# Mutating a minibinder against a CYTH domain-containing protein

The target is a CYTH domain-containing protein from Bacillota.

Target sequence: MEIERKFIVSDPPKDLDSYPHSEIEQGYLCMEPVIRIRRLDHEYILTYKSKGLMKRAEHEFPLTKQAYEHLKEKIDGILIYKTRYQIPTSDSLVIELDVFHDDHEGLMMAEVEFPSEEAALDYEGPDWFEDEVTLDPRYQNNNLANR

Starting binder sequence: MSILRRLIRKLRRAADKRRARRYVISVITRVELYYLLYGDQDNPEIAKYYDALMRIQRRFRRSPKDYISKETVRRIVRTMERLEDAIERDERQ

The two are predicted to dock like this:
């Protein structure tokens, strides 16, 4: 099960490239339930996410490059391009900061995954997190993939 | 105490940070998540106060203002208190 919260970011920490990061290309075959294909650097991944809110079942399966390229022709909506930075925190959580490119250039969002529902509900992020968008429809996959 | 009671307490304290739009949105979002995870969604009294909070949050998502008035924060706190009381009454049934 995945438990996460999401926030808009405009002024992230300096020197982002000093953190571990990955290049992501992704697209959606189905928005609900989520069926997503993703290139994560040199890995190709099919992801299923159950219908839900901040807590969802998630299953991942490897794809060959050839399968990924074939499925990419069948996506619904647009491809999303982003760089994901992993920023550790003092409370053992990791902030995943997504810097979007191309169709969503200028958008930055932080995601935090939690070990429990109580931890998620009690969490207050750093001052550089702006509006929480966990349940904001404008920042859900179907809306981001349609632009 | 309960997670919901802690969230109410956080908003009740008077400070500029407590009236910042992004902080109020975050607190209301956490109440929304609590309701979706644990709330009795079939109880009409609970649903009434939850819907009132969601109407307030939708207005703030569209607002360009950085801060929310003290009167609006007091209204939000009062609505959250009524929601918490309704949940406690329901749990005793």
């Amino acid at each position: 099960m995945e438990i996460e919260r999401k926030f808009i970011v405009s002024d992230p920490p300096k020197d982002l490239d000093s953190y571990p990061h990955s290049e992501i290309e992704q697209g959606y075959l189905c928005m609900e339930p989520v069926i997503r294909i993703r290139r994560l650097d040199h890995e190709y991944i099919l992801t299923y996410k159950s219908k839900g809110l901040m807590k969802r079942a998630e299953h991942e399966f490897p794809l060959t490059k050839q399968a990924y390229e074939h499925l990419k022709e069948k996506i619904d909506g647009i491809l999303i391009y982003k760089t994901r930075y992993q920023i550790p925190t003092s409370d053992s959580l990791v902030i995943e900061l997504d810097v979007f490119h191309d169709d969503h250039e200028g958008l930055m969002m932080a995601e935090v995954e939690f070990p429990s529902e109580e931890a998620a509900l009690d969490y207050e992020g750093p001052d550089w997190f702006e509006d929480e968008v966990t349940l904001d429809p404008r920042y859900q996959n179907n809306n981001l993939a349609n632009r | 105490m309960s997670i919901l009671r802690r969230l109410i307490r956080k908003l009740r304290r008077a400070a500029d940070k407590r009236r910042a739009r992004r902080y109020v949105i975050s607190v209301i979002t956490r109440v929304e998540l609590y309701y979706l995870l644990y709330g009795d969604q079939d109880n009409p009294e609970i649903a009434k106060y939850y819907d009132a909070l969601m109407r307030i949050q939708r207005r703030f998502r569209r607002s360009p203002k950085d801060y929310i008035s003290k009167e609006t924060v007091r209204r939000i706190v009062r609505t959250m208190e009524r929601l918490e009381d309704a949940i406690e009454r329901d749990e005793r049934q």

All structures and binding effects described here are computed predictions, not laboratory measurements.

## Candidate 1

Changing binder I to L at position 25 and R to A at position 61 is predicted to weaken binding. In helix 2, I25 grazes target D131 and E132, whereas leucine makes no lasting contact. In helix 3, R61 lies against target D136 and hydrogen-bonds to the L135 backbone, which alanine cannot do. Binder R21 and S26 also lose polar contacts. Either mutation could be responsible, and the starting design remains the running best.

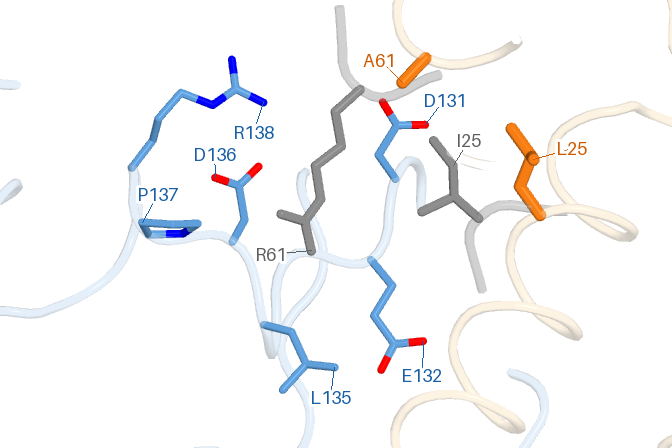
I to L at position 25 and R to A at position 61 near target D131, E132, L135 and D136, with old side chains gray, new ones orange and target residues blue. Here and below, any dashes link polar atoms that lie close in one sampled model; a bond that most other predictions lack is treated as absent in the text.

## Candidate 2

Three binder mutations, R to Y at position 6, R to I at position 21 and Y to L at position 38, are predicted to diminish binding sharply. Originally, R6 in helix 1 forms salt bridges with target E118 and D122, while in helix 2 R21 pairs with target D131 and Y38 hydrogen-bonds to target E117. The mutant cannot be placed reliably on the target. Removing partners for these acids is a plausible cause, though no single mutation can be blamed. None is kept.

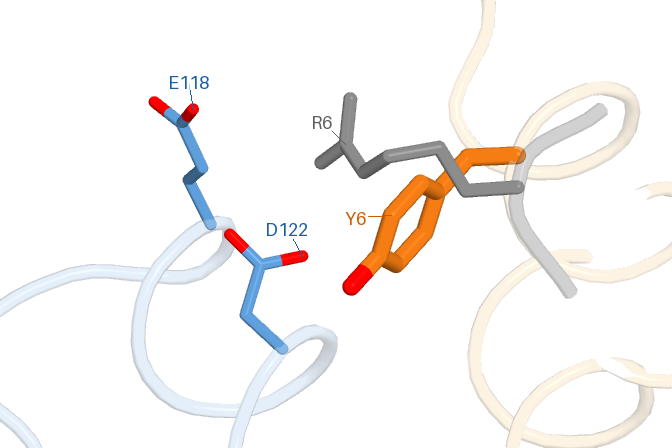
R to Y at position 6, with target E118 and D122.

## Candidate 3

Q to L at binder position 57 is predicted to strengthen binding. Neither side chain holds a contact with the target from this spot in helix 3, so the effect appears indirect. Binder R22 gains hydrogen bonds to the backbone of target D127 and F129, and binder I25 settles against target D131. Leucine may stabilize the helical bundle in a way that presents helix 2 better. This becomes the running best.

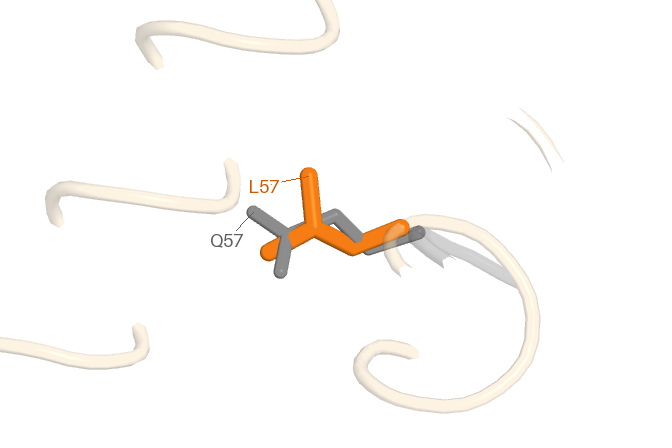
Q to L at position 57, with no target residue near enough to draw.

## Candidate 4

On its own, I to L at binder position 25 is predicted to weaken binding greatly. Both isomers rest against target D131, so the contacts do not explain the drop. Isoleucine branches closer to the backbone, and that shape may fit here better. The result suggests this mutation contributed to the loss in candidate 1. I25 stays.

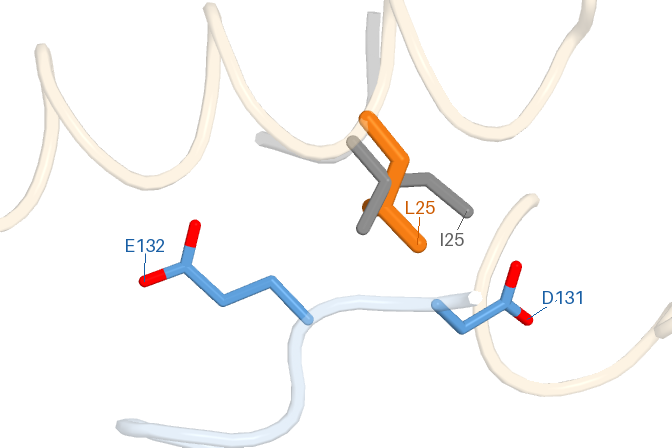
I to L at position 25, beside target D131 and E132.

## Candidate 5

With R to N at binder position 21, binding is predicted to diminish. Arginine forms a salt bridge with target D131, while the shorter, neutral asparagine finds no stable partner. The neighboring binder R22 also loses its hydrogen bonds to the target backbone. A long, positive side chain probably helps secure this end of helix 2 to the acidic loop, and the running best keeps R21.

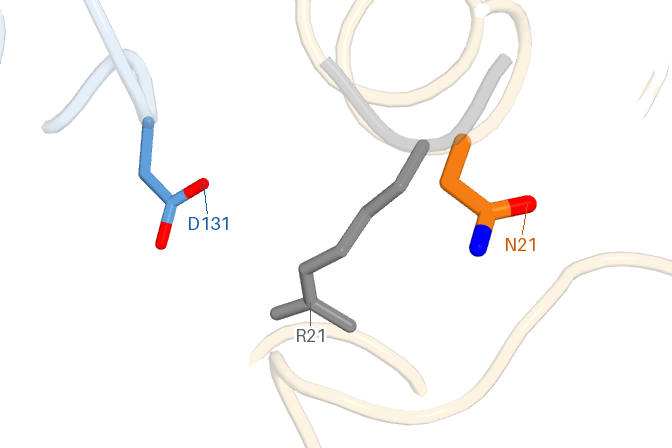
R to N at position 21, with target D131.

## Candidate 6

Together, Y to F at position 34 and L to F at position 37, both in binder helix 2, are predicted to boost binding. F34 leans on target L121 just as the tyrosine did. L37 touches target M54 and E117, and the larger F37 extends that footprint to K55 and L121. Broader coverage of this partly hydrophobic surface may outweigh the losses, which include the hydrogen bond from binder Y38 to target E117. The individual contributions are not separated, and both mutations enter the running best.

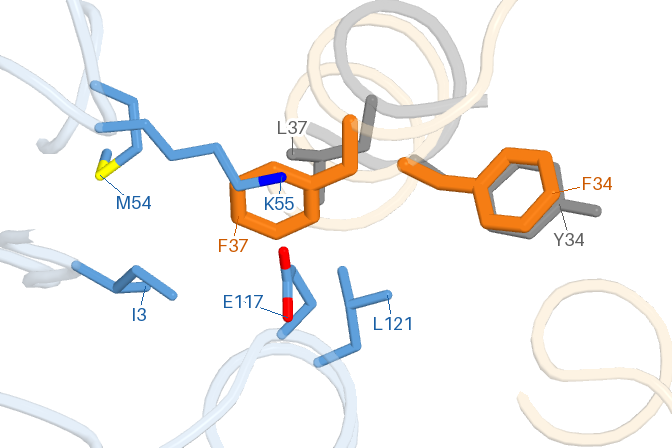
Y to F at position 34 and L to F at position 37, with target I3, M54, K55, E117 and L121.

## Candidate 7

The binder pair L to H at position 33 and R to H at position 61 is predicted to weaken binding. L33 nestles against target R5, T134 and L135, and histidine trades that packing for a hydrogen bond to target E117. H61 hydrogen-bonds to target D136 and the E132 backbone, but lacks the arginine's salt bridge with D136. Binder F34 also slips off target L121. The new polar contacts apparently do not repay these losses, and both histidines are dropped.

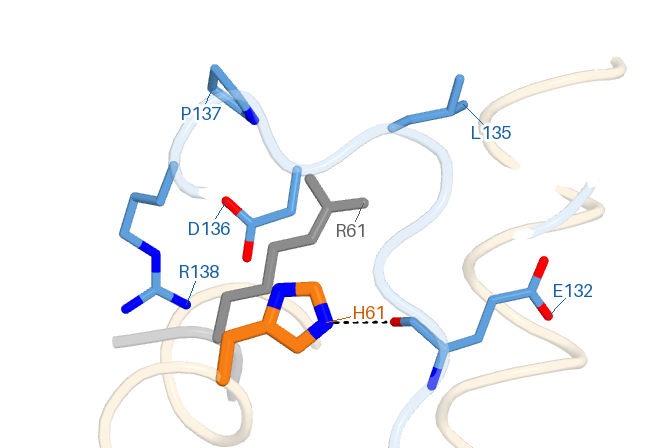
R to H at position 61, with target E132 and L135 through R138.

## Candidate 8

Combining L to V at binder position 7, L to R at position 33 and F to V at position 34 is predicted to diminish binding severely. L7 in helix 1 only brushes target L121, F34 rests on it, and L33 lies against target R5, T134 and L135. No dependable bound structure emerges for the mutant. The valines may leave L121 poorly covered, and R33 could bring positive charge close to target R5, but these effects cannot be disentangled. The running best is unchanged.

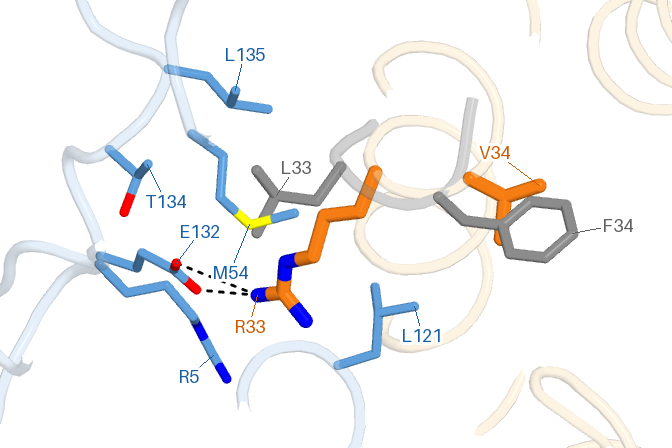
L to R at position 33 and F to V at position 34, with target R5, L121, T134 and L135.

## Candidate 9

M to Y at binder position 54 is predicted to boost binding. The methionine, in helix 3, has no persistent target contact, whereas tyrosine hydrogen-bonds to the backbone of target L135. Binder R61 bonds to that backbone too, and binder F37 reaches target I3. The long, rigid ring probably delivers its hydroxyl to a loop that methionine leaves unengaged. Y54 joins the running best.

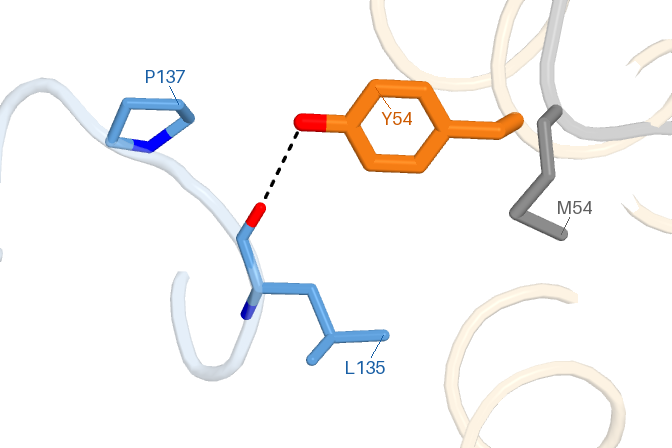
M to Y at binder position 54, near target L135 and P137.

## Candidate 10

A large drop in binding is predicted for F to Q at binder position 37. The phenylalanine spans target I3, M54, K55, E117 and L121, while glutamine only skims M54, K55 and E117. The hydrogen bond from binder Y54 disappears as well. Since leucine also holds contacts here, the site seems to need hydrophobic bulk that a polar amide cannot supply. F37 is retained.

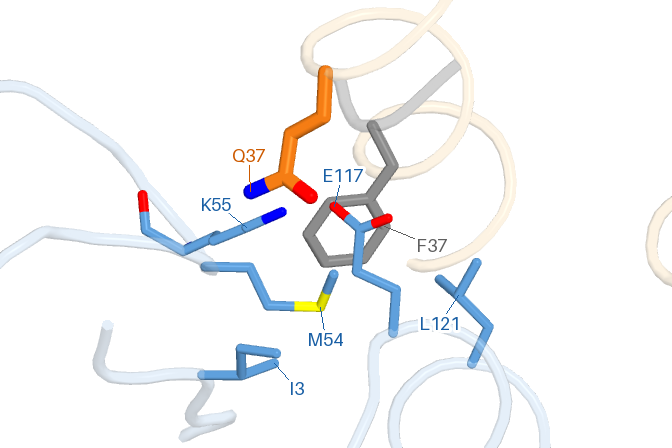
F to Q at position 37, with target I3, M54, K55, E117 and L121.

## Candidate 11

K to D at binder position 65 leaves predicted binding essentially unchanged. Neither residue engages the target from this loop, which probably explains why reversing the charge matters so little, although binder R6 picks up a salt bridge with target E118. The running best keeps its lysine.

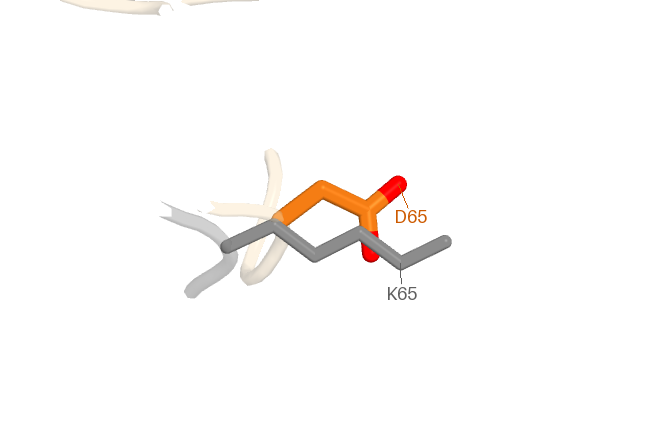
K to D at position 65, with no target residue within drawing range.

## Candidate 12

Binding is predicted to weaken markedly with I to M at binder position 25. In the running best, isoleucine touches target D131 and E132 only lightly, and methionine has no regular contact. Binder F37 loses target I3, Y54 loses its hydrogen bond and R61 its salt bridge. With leucine also disfavored, the compact, β-branched isoleucine may set how helix 2 sits on the target. It stays.

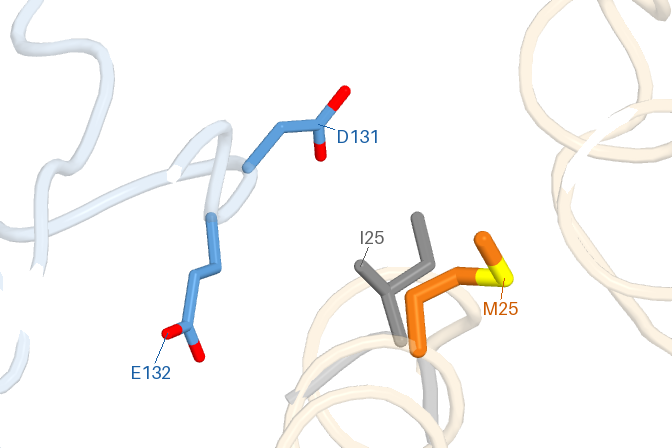
I to M at position 25, beside target D131 and E132.

## Candidate 13

T to Y at binder position 29 is predicted to diminish binding substantially. Threonine, midway along helix 2, sits against target E132 and L135. Tyrosine keeps those contacts and adds hydrogen bonds to the backbone of target T134 and L135. However, binder R21 loses its salt bridge with target D131, and binder S26 its hydrogen bonds to target R5 and E132. The bulky ring may pry the preceding turns away from the target. T29 is kept.

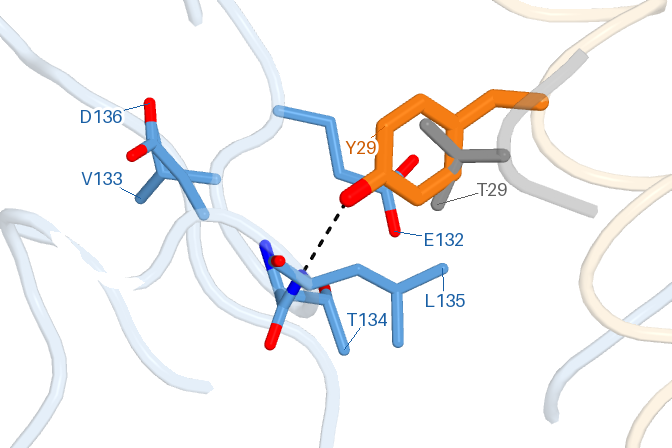
T to Y at position 29, along target E132 through D136.

## Candidate 14

The binder mutations S to A at position 2, R to M at position 58 and R to L at position 61 are jointly predicted to strengthen binding. Position 2 in helix 1 stays clear of the target. In helix 3, M58 grazes target L135, D136 and P137, where arginine had no stable contact. L61 gives up the salt bridge with target D136 and the hydrogen bond to L135, but still lies against D136, and its backbone bonds to target R138. Binder L57 now meets target L135, and binder R19 bonds to the target D127 backbone. A more nonpolar helix face may suit this loop, though no mutation earns individual credit. All three pass into the running best.

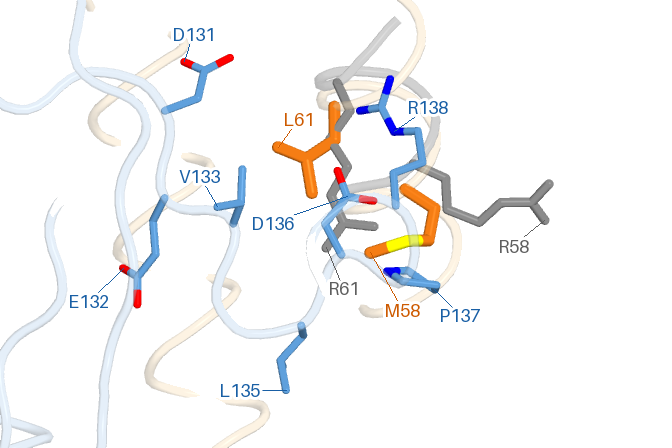
R to M at position 58 and R to L at position 61, near target L135 through R138.

## Candidate 15

Predicted binding holds about level with R to A at binder position 59. Neither side chain maintains a target contact, so this helix 3 position seems to contribute little. The mutation is not adopted.

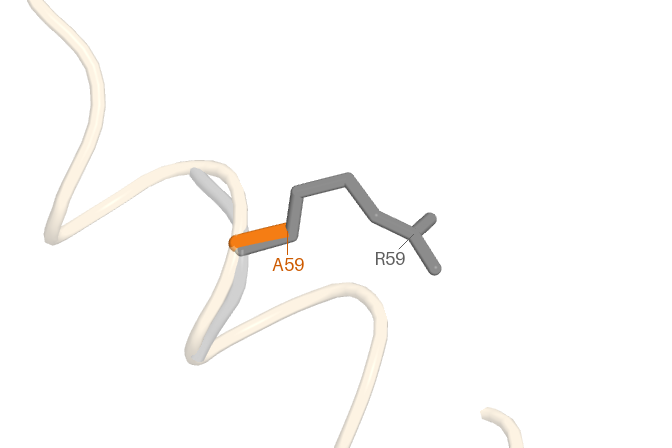
R to A at position 59, with no target residue close enough to show.

## Candidate 16

I to V at binder position 28 is predicted to weaken binding. Neither residue contacts the target consistently, so direct interactions offer no explanation. The smaller valine may loosen helix 2 within the bundle, which would fit the loss of the hydrogen bond from binder R19 to target D127. I28 remains.

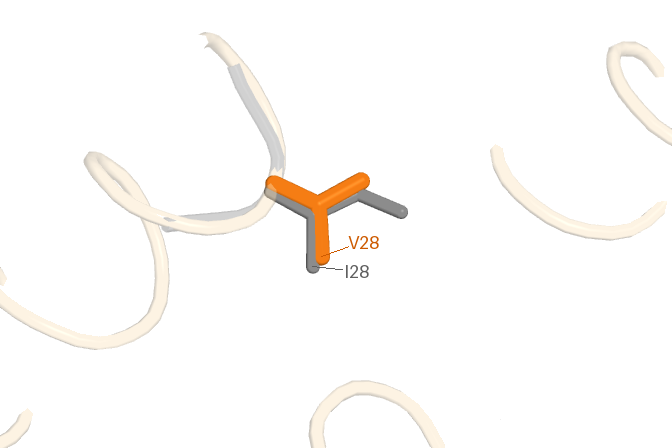
I to V at position 28, with no target residue near enough to appear.

## The final design

Candidate 14 is the best overall, carrying the mutations from candidates 3, 6 and 9 along with its own. Its interface is modelled with confidence, and it is predicted to bind much more strongly than the starting design.

Final binder sequence: MAILRRLIRKLRRAADKRRARRYVISVITRVELFYLFYGDQDNPEIAKYYDALYRILMRFLRSPKDYISKETVRRIVRTMERLEDAIERDERQ

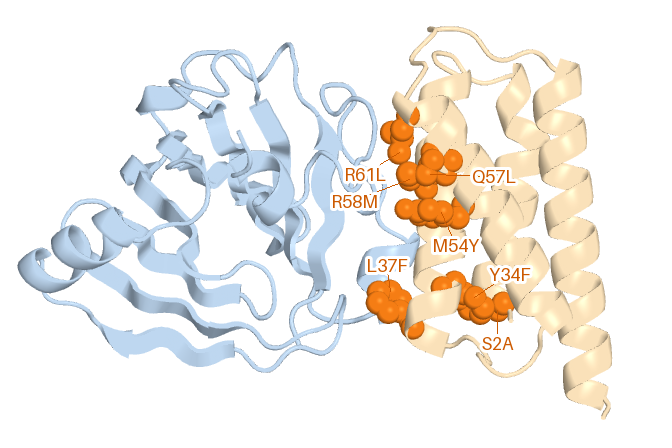
The final complex, with the target pale blue, the binder pale orange and side chains that differ from the start as orange spheres.

## What the target wants from a binder

The predictions favor a closely fitted helix 2 with hydrophobic residues at 33, 34 and 37. Binder L33 covers target R5 and T134, F34 covers L121, and F37 spreads across I3, M54, E117, A120 and L121. From helix 3, they favor a tyrosine at 54 to hydrogen-bond to the target L135 backbone, and leucine at 57. Nonpolar residues at 58 and 61 are favored only as part of a combined change.

Around this core, binder R6, K10, R21 and R30 pair with target D122, E124 and D131, while R19, R22 and S26 add hydrogen bonds. Of these, only R21 is tested alone.

The predictions argue against a polar amide at binder position 37, a bulky ring at 29, loss of the arginine at 21, and even conservative replacements for isoleucine at 25 or 28. Positions 59 and 65 tolerate the changes tried. Extra hydrogen bonds are unlikely to help if they come at the expense of the neighboring fit.